# Antibody mutants against a TIGR02450 family Trp-rich protein

The target is a TIGR02450 family Trp-rich protein from Gammaproteobacteria: MNRIHPKALYGSKWTKTHVEGKERHFMVIDVEFDENQKVTRCLIQAVINHRLFPIDWRELKNQENWIMGWK

The starting antibody Fv, numbered sequentially along each chain: VH: QVQLVQSGAEVKKPGSSVKVSCKASGGTFEDDNYSWVRQAPGQGLEYLGWIDLYYLAAKYNEKFKGRVTITADKSTSTAYMELSSLRSEDTAVYYCARDDMLKDESISFLAYWGQGTMVTVSS VL: DVVMTQSPLSLPVTLGQPASISCRSSQSLLDYNGYTRLYWFQQRPGQSPRRLIYKVSDRSSGVPDRFSGSGSGTDFTLKISRVEAEDVGVYYCMQTRHEPDTFGQGTKLEIK

Backbone model:
């Protein structure tokens, strides 16, 4: 598992292990929290074309699908 | 306040196994991680591994070559560390620790520590 | 594994005087998101370790401001501006940038 902290999500850089099209590199560009400090929204953007995808931030823990950084 | 309470001291024979428990109270987030660290008498701290509570997936220090198993039970807020094929050099105090995932400051790892569990391996 | 090297290993200090503990890592501790993953722990005699500092310089809750951390890359320092009797114990640096997490050897702080 990738060891991540929800307060470090914004601006974090990611590489998708199973590349679809040319969308290999991503950046988290929006993170929202509720009053209990739980993440309620995480928006990730493909670097190549700026396409936006809502994601459950916990999916980024799965290193079979996501590698930390632009690799 | 997060408090971590560990199981009591154990005396074990070489070649046997030990399982140490770590029960958390006061925490509410299932996304926290548990880490395990040990300290031989008069020696420094040695990292064993950690478990992610969401996937219940563990990662280990390869030094232990599959002798360590880390598990957790979400329903009881309890983490476990099992060390097998015990040797005399495994005599140590074993600590659990938790990250703080609710702080405003990022990467607040190993924020809370248990009281430690003495494991003595002797013939 | 990343080797964390502390200096000195034994640090006798007079009450009220400053103390400084050095920690050097065998590799950079800067992560892909710009955080330096360096931590300091205090272990008083007969007690569990207590985290003092995370992210090089951020004090944990309840840690007095006489403790400060600094450094970058591979070279880090823990300073105590005025040593008090309660500061007796062993101090460890630790990194979480490279798996597995590794600790320094510890620095035993004693009152002269």
């Amino acid at each position: 598992m990738n060891r991540i902290h929800p307060k470090a999500l914004y601006g974090s850089k990611w590489t998708k292990t199973h590349v679809e099209g040319k969308e290999r590199h991503f950046m988290v560009i929006d993170v929202e929290f509720d009053e209990n400090q739980k993440v309620t929204r995480c928006l990730i953007q493909a670097v190549i074309n700026h396409r936006l995808f809502p994601i459950d931030w916990r999916e980024l823990k799965n290193q079979e699908n996501w590698i930390m950084g632009w690799k | 306040q997060v408090q971590l309470v560990q199981s009591g001291a154990e005396v074990k024979k070489p070649g046997s196994s030990v399982k140490v428990s770590c029960k958390a109270s006061g925490g509410t987030f299932e996304d926290d991680n548990y880490s395990w660290v040990r300290q031989a008498p008069g020696q420094g701290l040695e990292y064993l591994g950690w478990i992610d509570l969401y996937y219940l997936a563990a990662k280990y220090n390869e030094k232990f070559k599959g002798r360590v198993t880390i598990t957790a039970d979400k329903s009881t807020s309890t983490a476990y560390m099992e060390l097998s094929s015990l040797r005399s050099e495994d005599t140590a105090v074993y600590y659990c620790a938790r990250d703080d995932m609710l702080k405003d400051e990022s990467i607040s790892f190993l924020a809370y520590w248990g009281q430690g569990t003495m494991v003595t391996v002797s013939s | 594994d990343v080797v964390m090297t502390q200096s000195p290993l034994s640090l006798p200090v007079t009450l009220g005087q400053p103390a400084s503990i050095s920690c050097r890592s065998s590799q950079s501790l800067l992560d892909y998101n710009g955080y330096t993953r360096l931590y300091w722990f205090q272990q008083r005699p007969g007690q569990s370790p207590r985290r003092l500092i995370y992210k090089v310089s951020d004090r944990s809750s309840g840690v007095p401001d006489r403790f400060s951390g600094s450094g970058s890359g591979t070279d880090f320092t823990l300073k105590i501006s005025r040593v008090e009797a309660e500061d007796v114990g062993v101090y460890y640096c630790m990194q979480t940038r490279h798996e597995p997490d590794t600790f320094g050897q510890g620095t035993k702080l004693e009152i002269k």

Every effect described here comes from a computed assessment of a predicted interface, so neither the structures nor the outcomes are measured.

## 1. Heavy Lys59 and heavy Ser108

What happens on changing heavy lysine 59 to phenylalanine and heavy serine 108 to methionine? In the starting design, the first baseline, the lysine hydrogen-bonds to target Gln63 and the serine grazes target His5.

Predicted affinity is far lower, and the baseline stays. The mutant cannot be placed reliably on the target. Losing the hydrogen bond may contribute, but the effects of the two replacements cannot be separated.

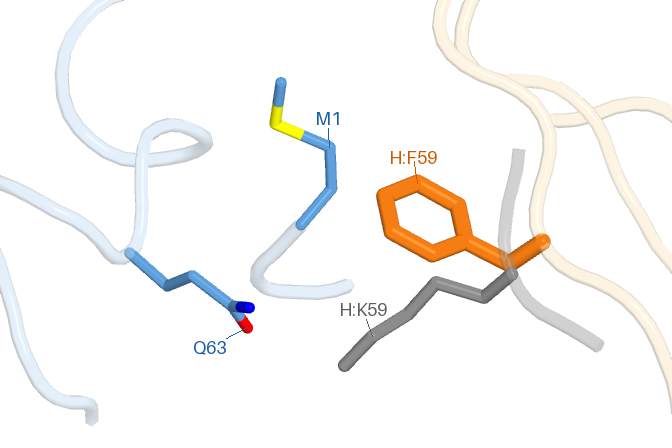
Heavy lysine 59 (gray) to phenylalanine (orange), with target Met1 and Gln63 in blue. In every panel, a dashed line is a polar contact in that particular model; some don't hold up in repeat predictions, and the text doesn't count them.

## 2. Heavy Tyr55

How does heavy tyrosine 55 to aspartate fare? This CDR-H2 tyrosine rests against target Met1 and Lys61 and hydrogen-bonds to the backbone of target Arg58.

The replacement is predicted to weaken binding greatly and is dropped. No dependable bound structure emerges. Aspartate might seem suited to the basic residues nearby, but its charge probably cannot make up for the ring's packing and the hydroxyl's reach.

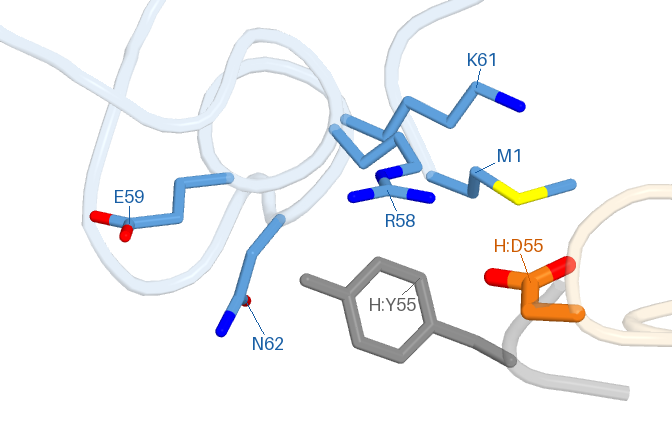
Heavy tyrosine 55 to aspartate, near target Met1, Arg58 and Lys61.

## 3. Heavy Tyr55

What about heavy tyrosine 55 to threonine, at the same site against target Met1, Lys61 and the Arg58 backbone?

Predicted affinity is lower than the baseline's, so tyrosine remains. The new contacts are uncertain. Threonine has a hydroxyl and costs less than aspartate, but it is likely too short to bridge these target residues.

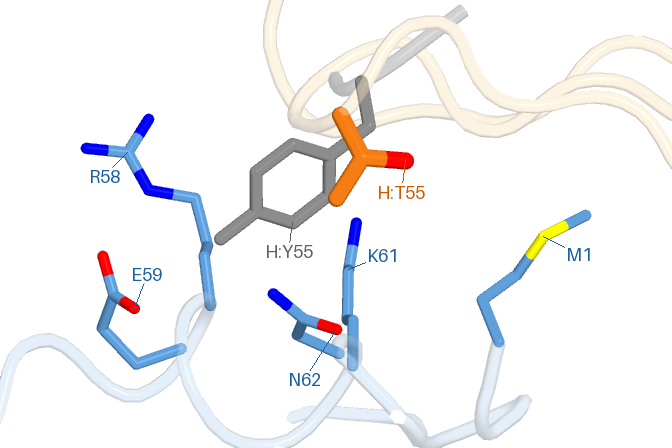
Heavy tyrosine 55 to threonine, near target Met1, Arg58 and Lys61.

## 4. Heavy Tyr55 and heavy Phe109

What follows from heavy tyrosine 55 to tryptophan together with heavy phenylalanine 109 to aspartate? The tyrosine contacts target Met1, Arg58 and Lys61, while the phenylalanine, in CDR-H3, lies against target Arg3 and His5.

The pair is discarded because predicted affinity is much lower. The modelled complex is too uncertain to read. Tryptophan could be too bulky, or aspartate could strip away needed packing, and this mutant cannot distinguish the two.

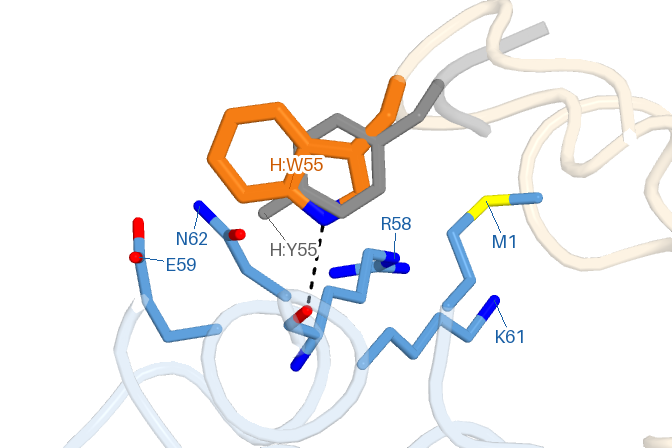
Heavy tyrosine 55 to tryptophan, near target Met1, Arg58 and Lys61.

## 5. Light Arg37

What is the effect of light arginine 37 to phenylalanine? This CDR-L1 arginine makes only faint contact with target Arg3 and Met68.

Binding is predicted to weaken sharply, and arginine is retained. The mutant has no trustworthy placement, and the sparse original contacts do not explain the loss. The arginine may help hold the antibody's own loops in shape.

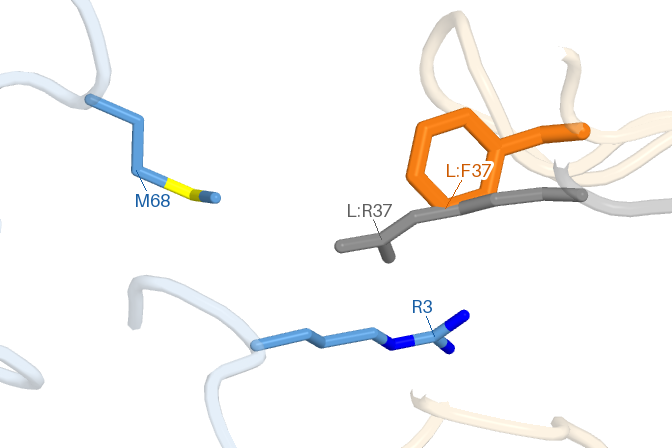
Light arginine 37 to phenylalanine, with target Arg3 and Met68.

## 6. Heavy Lys103

How does heavy lysine 103 to serine compare with the baseline? The lysine sits in CDR-H3 and brushes target His5, Lys7 and Gln37.

Predicted affinity is higher, and this mutant becomes the baseline. The serine only skims target His5 and Lys7, so new contacts do not account for the gain. A plausible reason is the removal of a long, positively charged side chain near target Lys7.

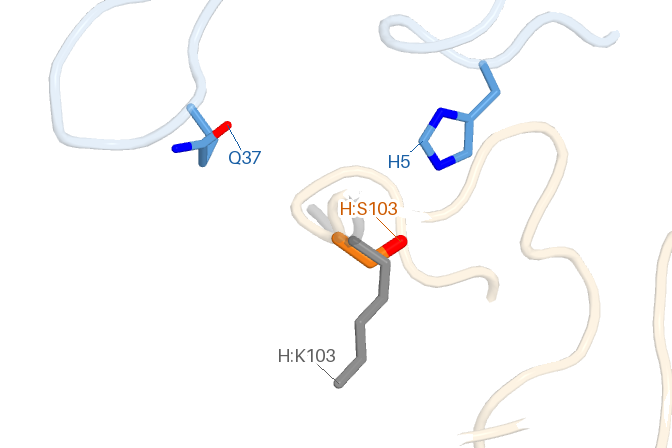
Heavy lysine 103 to serine, with target His5 and Gln37.

## 7. Heavy Met101 and light Asn33

What comes of combining heavy methionine 101 to histidine with light asparagine 33 to aspartate? The methionine nestles against target His5 and Pro6. The asparagine touches target Ser12 and hydrogen-bonds to the backbone of target Lys13.

Together they are predicted to weaken binding severely, and neither is kept. No clear binding arrangement is found. Histidine may fit less well than flexible, nonpolar methionine, and an aspartate side chain cannot donate a hydrogen bond as asparagine can. Either or both could be responsible.

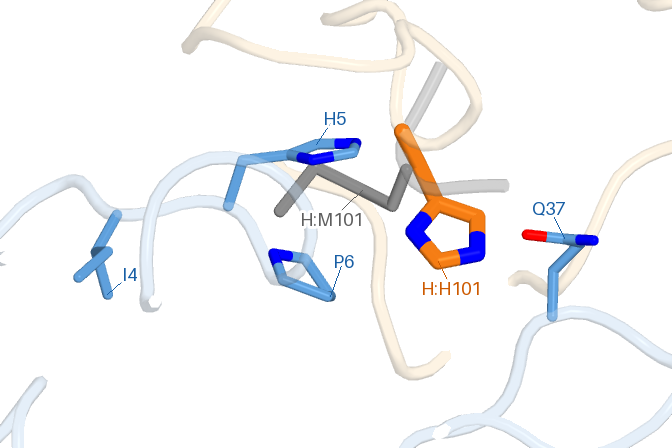
Heavy methionine 101 to histidine, beside target Ile4, His5, Pro6 and Gln37.

## 8. Heavy Phe29

What does heavy phenylalanine 29 to methionine do? This CDR-H1 ring leans on target Lys38.

Predicted affinity is about the same, and the baseline keeps phenylalanine. Methionine makes no consistent contact with the target, which suggests that the ring's contact contributes little.

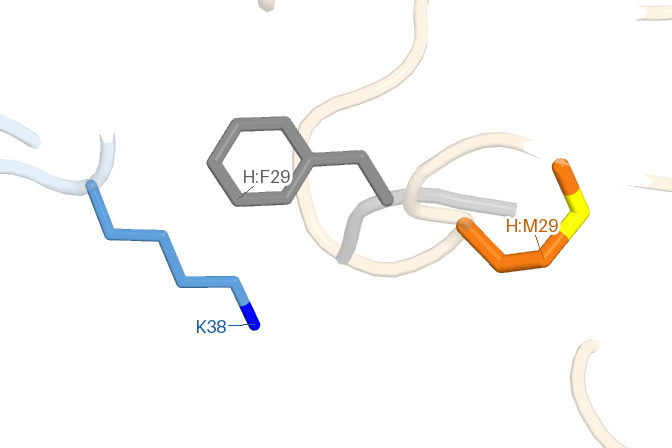
Heavy phenylalanine 29 to methionine, with target Lys38.

## 9. Light Asn33

How does light asparagine 33 to tyrosine turn out, given that the asparagine meets target Ser12 and hydrogen-bonds to the target Lys13 backbone?

It is predicted to weaken binding and is set aside. Tyrosine lies against target Ser12 and Met68, but the backbone hydrogen bond is gone. The added packing apparently does not repay that loss.

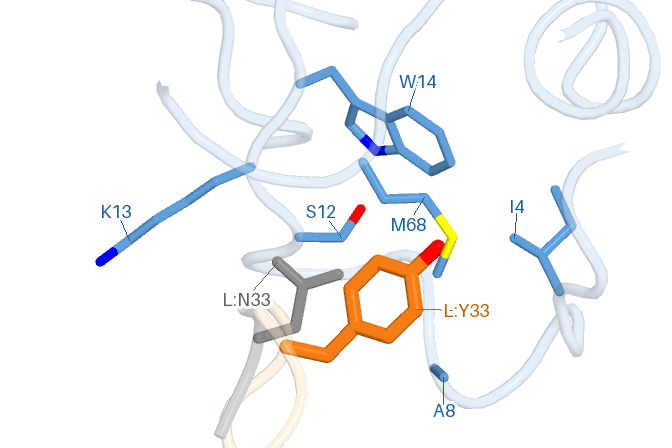
Light asparagine 33 to tyrosine, near target Ser12, Lys13 and Met68.

## 10. Heavy Ser106

What results from heavy serine 106 to proline? The serine sits where CDR-H3 meets Lys7 and Ala8 in a target helix.

This replacement is predicted to strengthen binding and joins the baseline. Proline keeps both contacts, and hydrogen bonds appear elsewhere: between the heavy Ser103 backbone and target Lys7, and between light Asn33 and the target Ala8 backbone. Proline restricts backbone motion, so it may hold the loop in a shape that suits the helix.

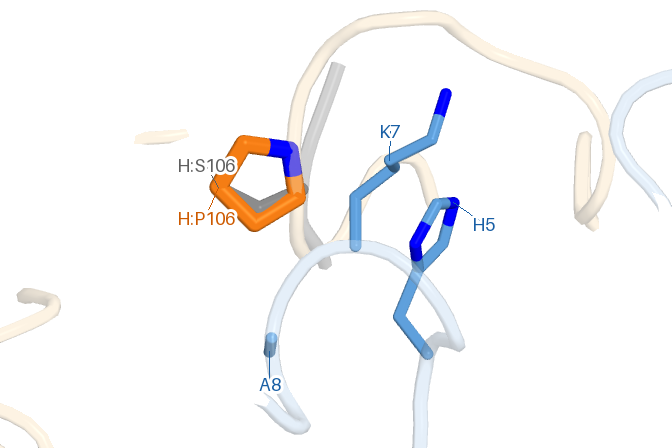
Heavy serine 106 to proline, beside target His5, Lys7 and Ala8.

## 11. Heavy Asp99 and heavy Leu110

What happens with heavy aspartate 99 to tryptophan plus heavy leucine 110 to histidine? The aspartate forms a salt bridge with target Arg3, which the leucine only just reaches.

Predicted affinity is far lower, leaving the baseline unchanged. Tryptophan presses against target Arg3 without a salt bridge, and histidine stays at its fringe. That arginine gains contacts with light Thr96 and Glu99 but loses its hydrogen bond to heavy Ser35 and its packing with heavy Phe109. The heavy Ser103 backbone bond to target Lys7 also goes. Disruption around the arginine is the likely cause, though neither replacement is tested alone.

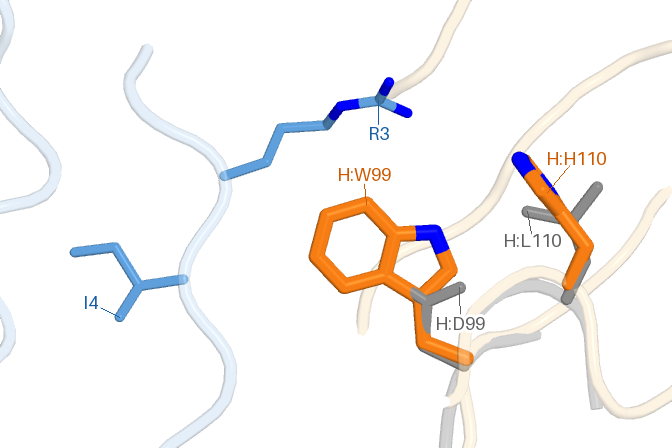
Heavy aspartate 99 to tryptophan and heavy leucine 110 to histidine, with target Arg3 and Ile4.

## 12. Heavy Ile107 and light Tyr32

How do heavy isoleucine 107 to leucine and light tyrosine 32 to aspartate fare together? The isoleucine grazes target His5 and Ala8. The tyrosine covers target Met68, Gly69 and Lys71 and hydrogen-bonds to that lysine.

With predicted affinity higher, both enter the baseline. Leucine settles against target Ala8, while aspartate touches target Gly69 and forms a salt bridge with target Lys71. Heavy Tyr47 and Ser103 gain hydrogen bonds to target Arg3 and His5, respectively, and light Asn33 loses its bond to target Ala8. The charge pairing and the closer packing may both help, in unknown shares.

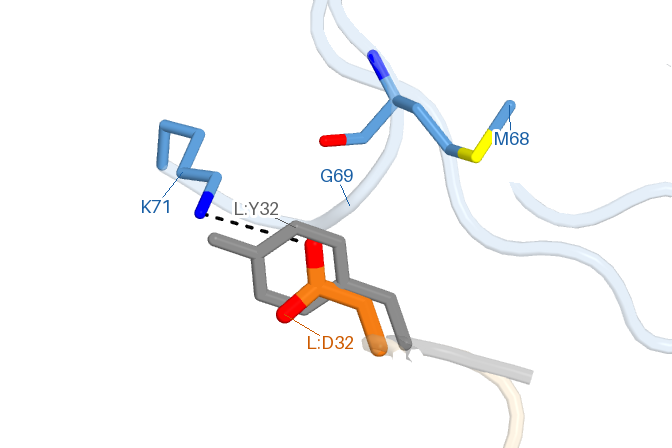
Light tyrosine 32 to aspartate, with target Met68, Gly69 and Lys71.

## 13. Heavy Tyr54

What does heavy tyrosine 54 to proline bring? This CDR-H2 ring lies against target Arg58.

The mutant's predicted affinity is lower, so it is not carried forward. Proline only brushes target Lys61. Heavy Glu30 trades its salt bridge with target Arg58 for one with target Lys38, and heavy Tyr47 loses its bond to target Arg3. The ring probably helps secure target Arg58, and proline may also distort the loop.

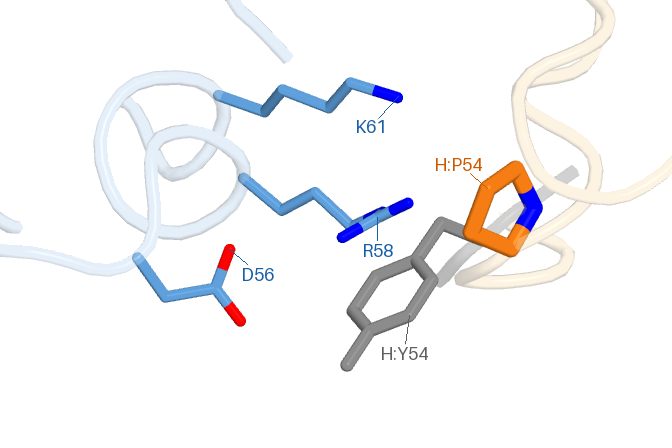
Heavy tyrosine 54 to proline, near target Asp56, Arg58 and Lys61.

## 14. Heavy Glu105

What is the effect of heavy glutamate 105 to valine? This CDR-H3 glutamate has only marginal contact with target His5 and Lys7.

Predicted affinity is essentially unchanged, and glutamate stays. Valine is just as peripheral. Heavy Glu30 gains a salt bridge with target Lys38 while heavy Ser103 loses its hydrogen bond to target His5, shifts that may be minor or may cancel.

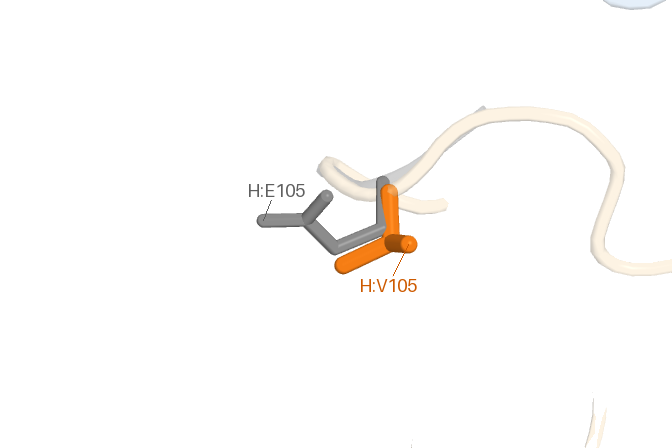
Heavy glutamate 105 to valine, with no target residue close enough to be drawn.

## 15. Heavy Ser103 and heavy Pro106

What follows from heavy serine 103 to tyrosine with heavy proline 106 to tryptophan? The serine hydrogen-bonds to target His5 and, through its backbone, to target Lys7. The proline rests on target Lys7 and Ala8.

The pair is predicted to weaken binding greatly, and the baseline stands. Tyrosine loses both hydrogen bonds and merely skims target Lys7, while tryptophan keeps the proline's contacts. Heavy Phe109 no longer lies against target His5, nor light Tyr35 against target Ala8. The added bulk at one or both positions may displace the loop.

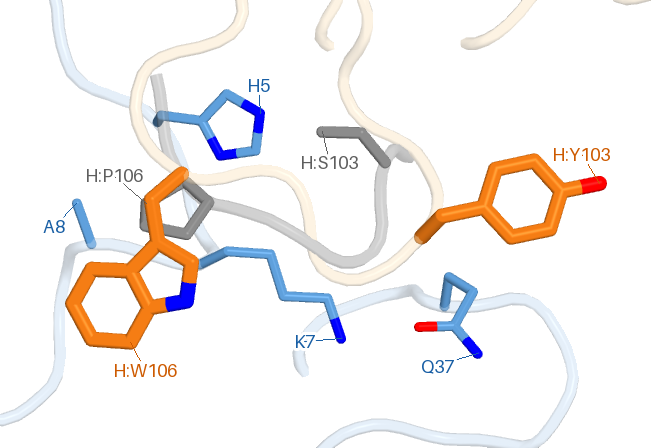
Heavy proline 106 to tryptophan and heavy serine 103 to tyrosine, with target His5, Lys7, Ala8 and Gln37.

## The best design and what the predictions favor

Mutant 12 ranks highest, with predicted affinity far higher than the starting design's. It carries heavy lysine 103 to serine, heavy serine 106 to proline, heavy isoleucine 107 to leucine and light tyrosine 32 to aspartate, and its interface is modelled with confidence.

Its sequence: VH: QVQLVQSGAEVKKPGSSVKVSCKASGGTFEDDNYSWVRQAPGQGLEYLGWIDLYYLAAKYNEKFKGRVTITADKSTSTAYMELSSLRSEDTAVYYCARDDMLSDEPLSFLAYWGQGTMVTVSS VL: DVVMTQSPLSLPVTLGQPASISCRSSQSLLDDNGYTRLYWFQQRPGQSPRRLIYKVSDRSSGVPDRFSGSGSGTDFTLKISRVEAEDVGVYYCMQTRHEPDTFGQGTKLEIK

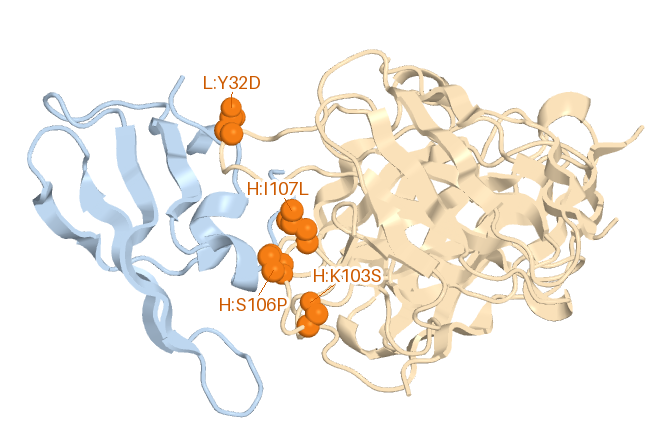
The whole final complex, with the target pale blue, the binder pale orange and the side chains that differ from the start as orange spheres.

The predictions favor acidic partners for the target's basic side chains: heavy Asp99 and light Asp101 at target Arg3, heavy Glu30 and Asp31 at target Arg58, heavy Asp52 at target Lys61, and light Asp32 at target Lys71. Aromatic rings supply packing, with heavy Trp50 and Phe109 along the target's N-terminal loop and heavy Tyr54 and Tyr55 at target Arg58.

Along target His5 to Ala8, they favor a small polar residue at heavy 103, proline at heavy 106 and nonpolar side chains at heavy 101 and 107, though the last two positions are tested only in double mutants. At light 33, they favor asparagine, which bonds to the target backbone.

They argue against removing the rings at heavy 54 and 55, crowding CDR-H3 with large aromatics, and disturbing the residues around target Arg3. They also favor keeping light Arg37 over phenylalanine there, so a residue with little target contact is not always free to change.